# A nanobody against a single-stranded DNA-binding protein

The target was the single-stranded DNA-binding protein of Adonisia turfae, or possibly one domain of it.

Target sequence: MMNQPNKRTHLIATNNTVILIGNLGDDPKTYVKNGNIFVRLSLATTDSYKDAETGAWMKRKPIWHTVFINSKSVQEYALRFKKGDRIKVTASMSYRRSTISAKGYAQTFTEAVITASRIEDASIPKAQNDAQDIA

Starting nanobody, numbered sequentially rather than by an antibody scheme: QVQLQESGGGLVQAGGSLRLSCAASGRTGRIFSMGWFRQAPGTEREFVAAILWRNGETYYADSVKGRFTISIDKAKNTVYLQMNSLKPEDTAVYYCAATVPSSGSNGKRYWGQGTQVTVSS

Computed backbone of the complex, before any changes:
């Protein structure tokens, strides 16, 4: 959509950002392709809502995301986390076509690909209520 | 800056063994991974093996799986390639490589000068 307000904004403005906050389902996995190492994450996000009648917090079914990482700086940082750790992922979306052959049939489908540009620790500090020291 | 120095190459009979070493110097605290590549005359440089510095996880080209073993000694900033059951097709110049994180998506790669491995039939 082209937009030309009185402020003279850019005619081409683009954003492709996904933010995911959740828990790792496994330790980060690594693999090599053409001599380059890549990292893949399995991340669960679980929505919550407050039951209007009881006031209790309820959890929805987890959604599992596969997150890829190509940047060496982000890969190095990601590798410090373990299964169960809570992280925030800032990523972009893309799509790839995949073909599966079985019993003489070839079937093509589209897969969403999430590629992280930033990963942050999102854990809740254990001693947050105990007056956290600032170094 | 990371500097890499390979050693351990030479001439060996088919079926024999060699152990390559690659010592890293300079700002080695930033190394993400180290590995080995090789190049035979008239061919492209090809991946042989890699190891993650942080956790020691290893990766191998299919052509060397089960015969070659990569390992590290972090105290010496050194990576090793133990090459067993050598074949004439393993003849090549072997290059050590180190990858260091940078602002770019692929990081920065440093190369050694190479060491010749020749396997006679």
């Amino acid at each position: 959509m082209m937009n030309q307000p009185n402020k003279r904004t850019h005619l081409i403005a683009t954003n492709n950002t996904v933010i995911l906050i959740g828990n790792l389902g496994d330790d980060p996995k690594t693999y090599v392709k053409n001599g380059n190492i890549f990292v893949r994450l399995s991340l669960a996000t679980t929505d919550s809502y407050k039951d209007a009648e009881t006031g209790a917090w309820m959890k929805r079914k987890p959604i599992w995301h596969t997150v890829f990482i190509n940047s060496k700086s982000v890969q190095e940082y990601a590798l410090r986390f373990k299964k169960g750790d809570r992280i925030k992922v800032t990523a972009s979306m893309s799509y790839r076509r995949s073909t599966i052959s079985a019993k003489g049939y070839a079937q093509t489908f589209t897969e969403a690909v999430i590629t992280a540009s930033r990963i942050e620790d999102a854990s809740i500090p254990k001693a947050q209520n105990d007056a956290q020291d600032i170094a | 800056q990371v500097q890499l120095q390979e050693s351990g190459g030479g001439l060996v009979q088919a079926g024999g063994s060699l152990r390559l070493s690659c010592a890293a110097s300079g700002r080695t605290g930033r190394i993400f991974s180290m590995g080995w590549f090789r190049q035979a005359p008239g061919t492209e440089r090809e991946f042989v093996a890699a190891i993650l510095w942080r956790n020691g996880e290893t990766y191998y080209a299919d052509s060397v799986k089960g015969r070659f073993t990569i390992s590290i000694d972090k105290a010496k900033n050194t990576v090793y390639l133990q090459m067993n059951s050598l074949k004439p097709e393993d003849t090549a110049v072997y290059y050590c490589a180190a990858t260091v994180p940078s602002s770019g998506s692929n990081g920065k790669r440093y190369w050694g000068q190479g060491t010749q491995v020749t396997v006679s039939s």

All structures and binding effects here, however plausible, were computed rather than measured.

## CDR2 and its neighbors along the target's strands

When E57W was introduced into the starting design, predicted binding declined sharply. E57, in CDR2, had hydrogen-bonded to target T30, whereas the mutant could not be placed reliably on the target. A broad, rigid indole may fit poorly where a flexible polar side chain had been.

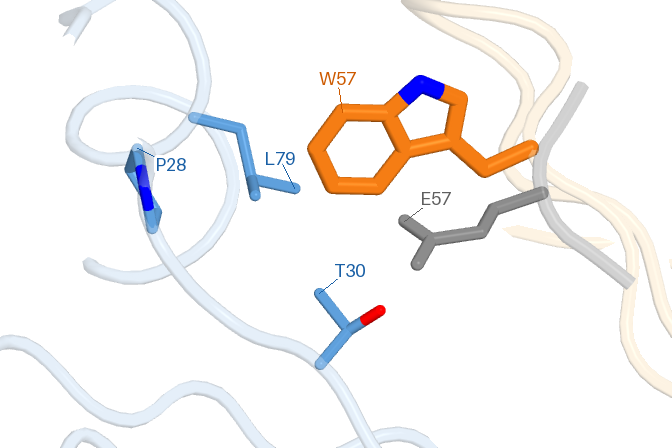
E57W near target P28, T30 and L79, with the old side chain gray, the new one orange and target residues blue. These views use one predicted model apiece and draw its polar contacts as dashes; the description keeps to bonds found in a majority of the models.

Consider Y59H/N106I, which improved predicted binding and became the working design. In CDR2, the smaller histidine ring preserved tyrosine's hydrogen bond to target T30 and its packing against T30, Y31, V32 and I37. CDR3 position 106 remained peripheral, brushing target N70 as well as K72, while binder E57 gained packing against T30. Neither change could be credited alone.

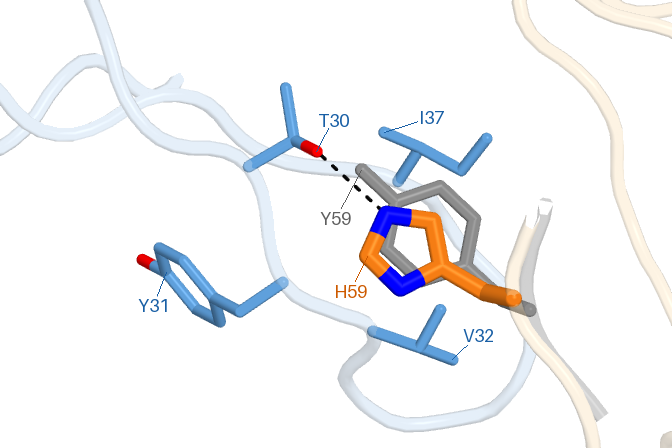
Y59H beside target T30, Y31, V32 and I37.

Binding was next computed for L52F/G107L, which hurt it badly. L52 in CDR2 had rested against the hydrophobic target residues I37 and L79, and G107 in CDR3 had grazed target K72. No dependable pose emerged. Both changes added bulk, so either might have crowded the interface.

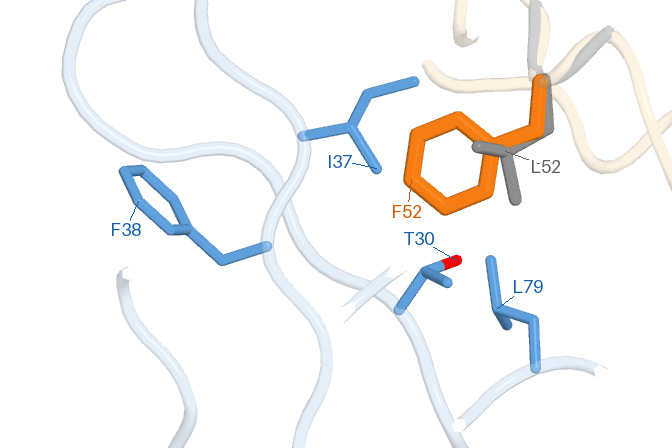
L52F, overlaid on the earlier pose, near target T30, I37, F38 and L79.

Relative to the working design, S33K/R54K gave a far poorer predicted binder, with no trustworthy pose. S33 in CDR1 had only skimmed target I37. R54 in CDR2 had hydrogen-bonded to the backbone of target L79 and lain against L79 and R80, despite sharing R80's charge. Lysine may have been too long at 33, or an inadequate substitute for arginine's flat guanidinium group at 54.

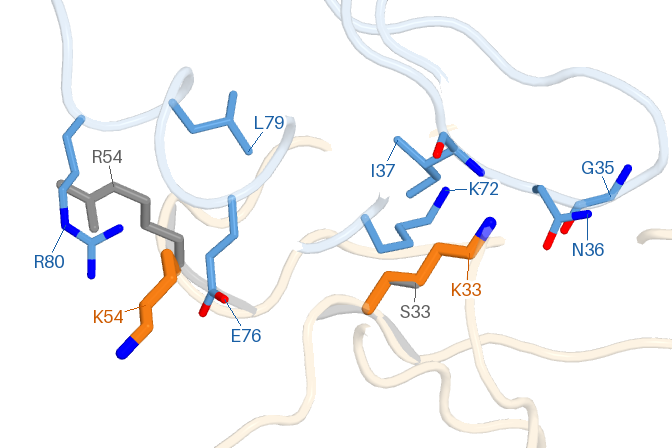
S33K/R54K, overlaid on the earlier pose, near target I37, E76, L79 and R80.

When E57R was introduced, predicted binding improved, and the change was kept. Arginine retained the hydrogen bond to target T30 but gave up the packing. The gains lay elsewhere: binder R54 formed a salt bridge with target E76, binder P101 packed against E76, and binder S102 made a backbone hydrogen bond with target K72. The benefit may therefore have come from a resettling of the whole interface.

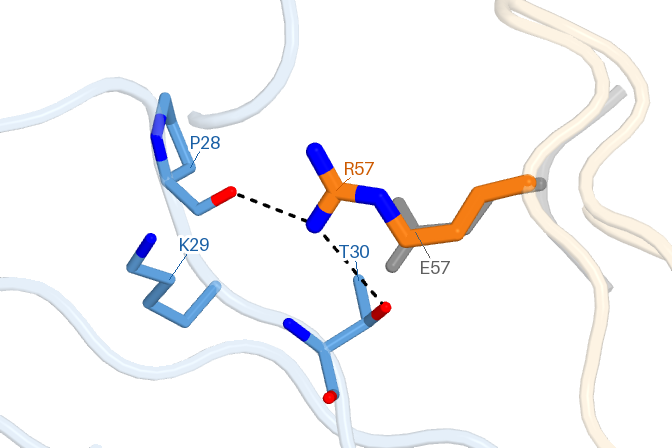
E57R beside target P28, K29 and T30.

## The loops around the target helix

Consider R57G/S102H, which weakened predicted binding and was dropped. Glycine lost the hydrogen bond to target T30, and H102 in CDR3 held none of serine's backbone bonds to target K72 and S73. Binder G104 and S105 also lost backbone bonds, and P101 left target E76. Histidine may have displaced the loop, although the glycine could have contributed.

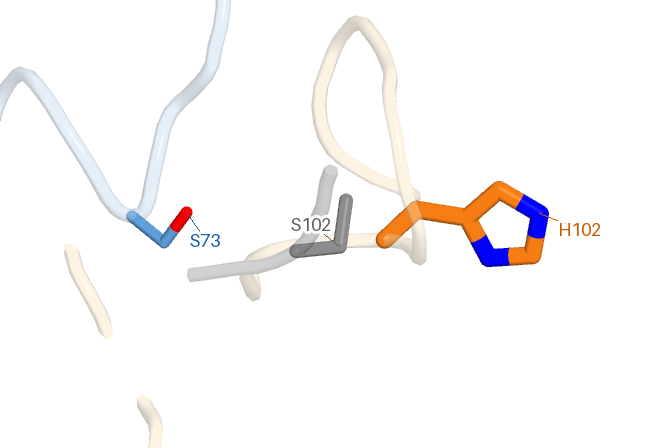
S102H near target S73.

The model was then applied to F32W/L52Y, which greatly hurt expected binding and left the pose uncertain. F32 in CDR1 had nestled among target I37, K72, E76 and L79, with binder L52 against target T30, I37 and L79. Larger rings bearing polar groups may have suited this shared, largely nonpolar patch poorly.

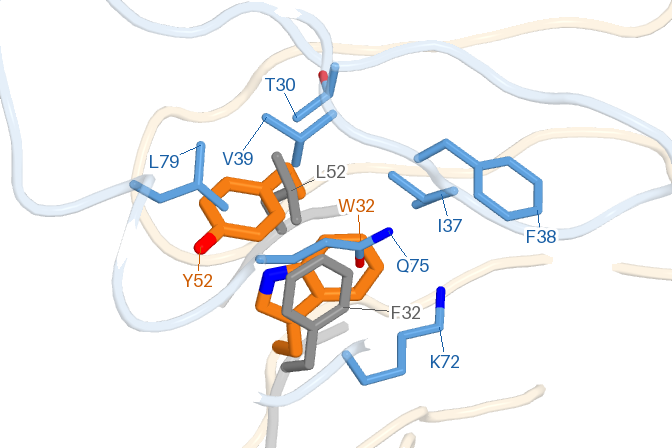
F32W/L52Y near target T30, I37, K72, Q75 and L79.

Relative to the working design, S103G/G107A made the nanobody a much poorer predicted binder. In CDR3, position 103 lost its faint contact with target N70, S71 and S73, while A107 packed against target K72, which glycine had only grazed. Binder S102 lost its backbone-to-backbone bonds with K72 and S73, and P101 its packing on target E76. Removing one glycine and adding another may have altered the loop's preferred shape.

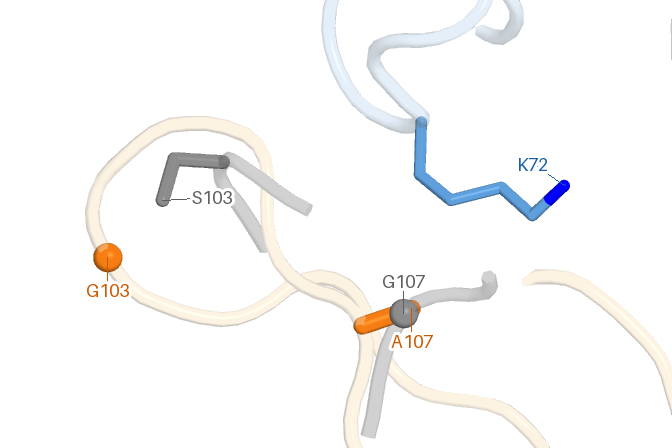
S103G/G107A near target K72, with the old binder overlaid on the new pose.

When S103R was introduced, predicted binding held roughly steady, and serine was retained. Arginine only brushed target N70 and S71, consistent with a tolerant edge position, and binder S105 gained packing on N70. The same S102 and P101 contacts disappeared as in the preceding mutant, so their loss alone did not explain that steep decline.

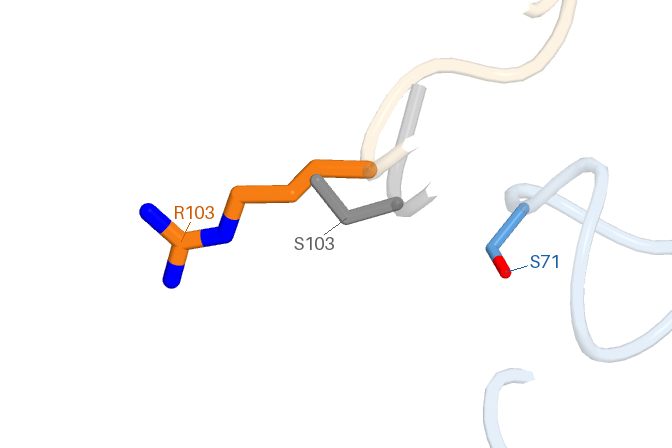
S103R beside target S71.

Consider R54Y, which worsened predicted binding severely. Arginine had formed the salt bridge to target E76 and packed against L79 and R80, whereas tyrosine scarcely reached target L79, R80 and K82. Binder R30 took up a bridge to E76 and S105 gained a backbone bond to target K72, but the same S102 and P101 contacts were lost. Arginine's reach and charge apparently outweighed any repulsion from R80.

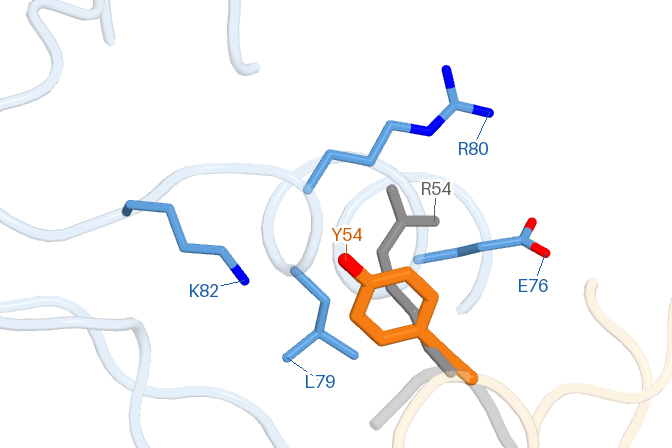
R54Y near target E76, L79, R80 and K82.

Predicted binding was evaluated for F32D/R57N, which hurt it greatly and yielded no credible pose. Aspartate replaced the ring that had packed against target I37 and L79 with a negative charge, close to the acidic target E76. That was a plausible cause, but the shorter asparagine might also have missed R57's hydrogen bond to target T30.

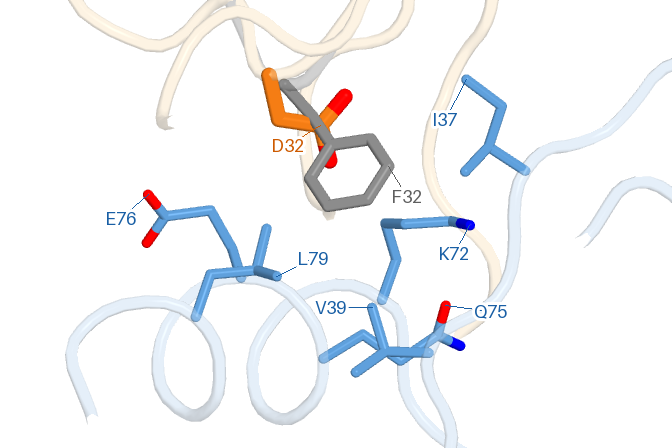
F32D, overlaid on the earlier pose, near target I37, K72, E76 and L79.

Relative to the working design, L52M/R109I produced a far weaker predicted binder whose position could not be established. R109 in CDR3 had hydrogen-bonded to target N36 and the backbone of G35, which an isoleucine side chain cannot do. Methionine kept position 52 hydrophobic, but may have matched target T30, I37 and L79 less closely than branched leucine.

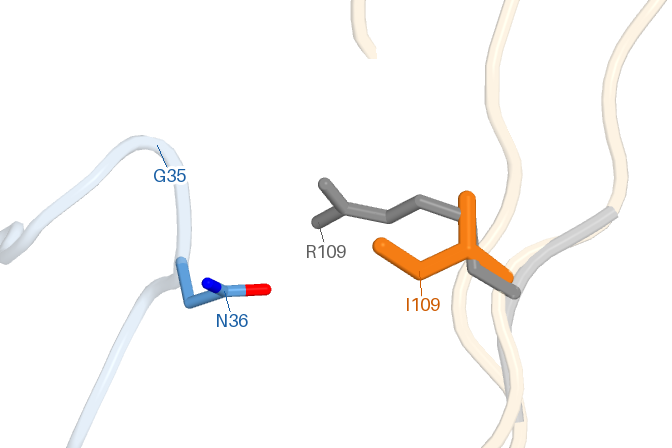
R109I, overlaid on the earlier pose, near target G35 and N36.

## CDR3 at the start of the helix

When S102T/S105P was introduced, predicted binding improved, and both changes were carried forward. T102 preserved serine's backbone bonds to target K72 and S73. P105 kept a backbone bond to target Q75 but lost the one to N70, and binder R57 lost its bond to target T30. These contacts did not explain the gain. Branched threonine and cyclic proline both restrict the backbone, so they may have stiffened CDR3 in a suitable shape.

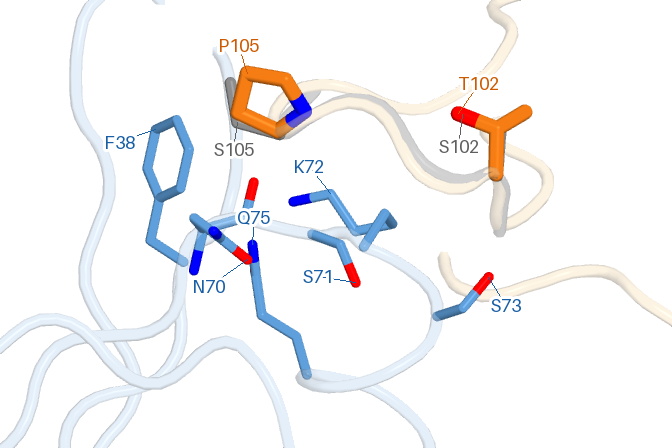
S102T/S105P near target N70, S71, K72, S73 and Q75.

Consider H59Q/P101E, which greatly worsened predicted binding and left no reliable pose. Glutamine can form hydrogen bonds, but lacks the ring that H59 had laid against target T30, Y31, V32 and I37. P101 had packed against target K72, S73 and E76, where a glutamate might be repelled by E76. Either change could have been responsible.

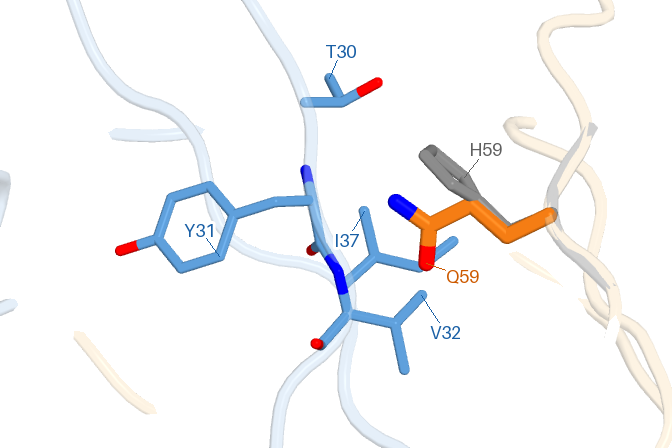
H59Q, overlaid on the earlier pose, beside target T30, Y31, V32 and I37.

Binding was computed for P101I/I106D, which neither clearly helped nor hurt it, so the pair was not adopted. I101 covered the same target residues as proline. I106 had by now come to pack against target N36 and F38, whereas aspartate merely grazed K72. Binder T102 lost its backbone bonds, perhaps offset by new contacts from P105 to target S71 and K72 and from L52 to target L79.

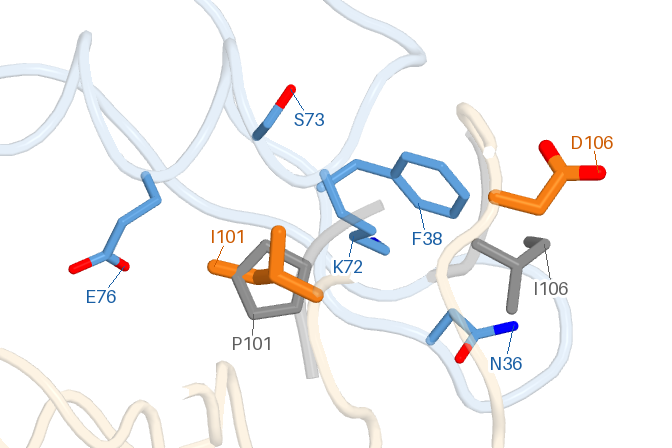
P101I/I106D near target N36, F38, K72, S73 and E76.

Relative to the working design, G104D gave a poorer predicted binder and was discarded. Glycine's backbone bond to target K72 vanished, and aspartate found no stable partner. Binder P105 gained contacts with target S71 and K72, but R54 lost its salt bridge, and binder A50 and H59 came away from target I37. The loop may have depended on a backbone geometry that glycine adopts more easily.

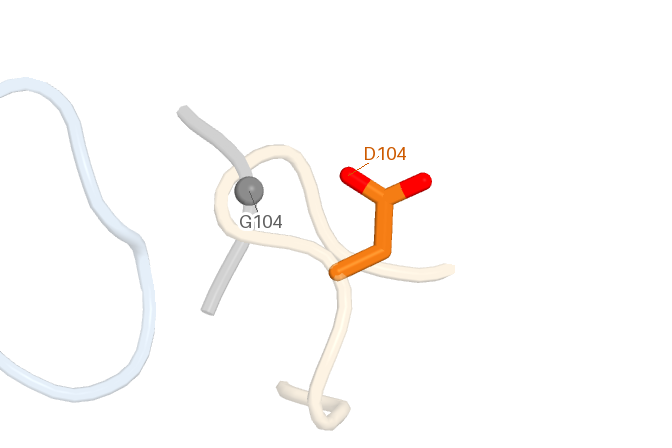
Close-up of G104D.

## What the target favors

The best design carried E57R/Y59H/S102T/S105P/N106I. It was predicted to bind far better than the starting nanobody, with a confidently modelled interface.

Final sequence: QVQLQESGGGLVQAGGSLRLSCAASGRTGRIFSMGWFRQAPGTEREFVAAILWRNGRTHYADSVKGRFTISIDKAKNTVYLQMNSLKPEDTAVYYCAATVPTSGPIGKRYWGQGTQVTVSS

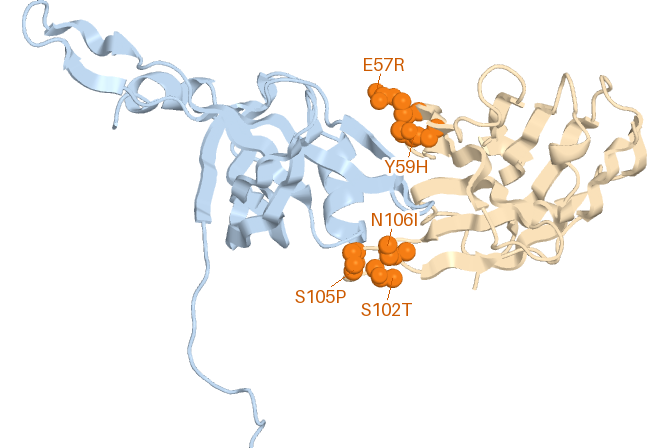
The final complex, with the target pale blue, the binder pale orange and side chains that differ from the start as orange spheres.

The predictions favored nonpolar cover for target I37 and L79, supplied by binder F32, with A50 and L52 also against I37. Along target T30 to V32, they favored a hydrogen-bonding ring at binder position 59, while framework F37 and F47 packed against target G35. Arginine suited binder position 54, pairing with target E76, and 109, bonding to target G35 and N36. It also outperformed glutamate and tryptophan at 57, although its own hydrogen bond did not persist.

In CDR3, the predictions favored a backbone able to hydrogen-bond with target K72, S73 and Q75. That went with a nonpolar residue at binder position 101, a small hydroxyl-bearing one at 102, glycine at 104 and proline at 105. Positions 103 and 106 appeared more tolerant.

The clearest changes to avoid were E57W, R54Y and, less severely, G104D, each tested alone. Replacing binder F32, L52, G107 or R109, or placing lysine at 33 or glutamate at 101, was also disfavored in the predictions, but only in paired changes, so the individual costs remained unknown.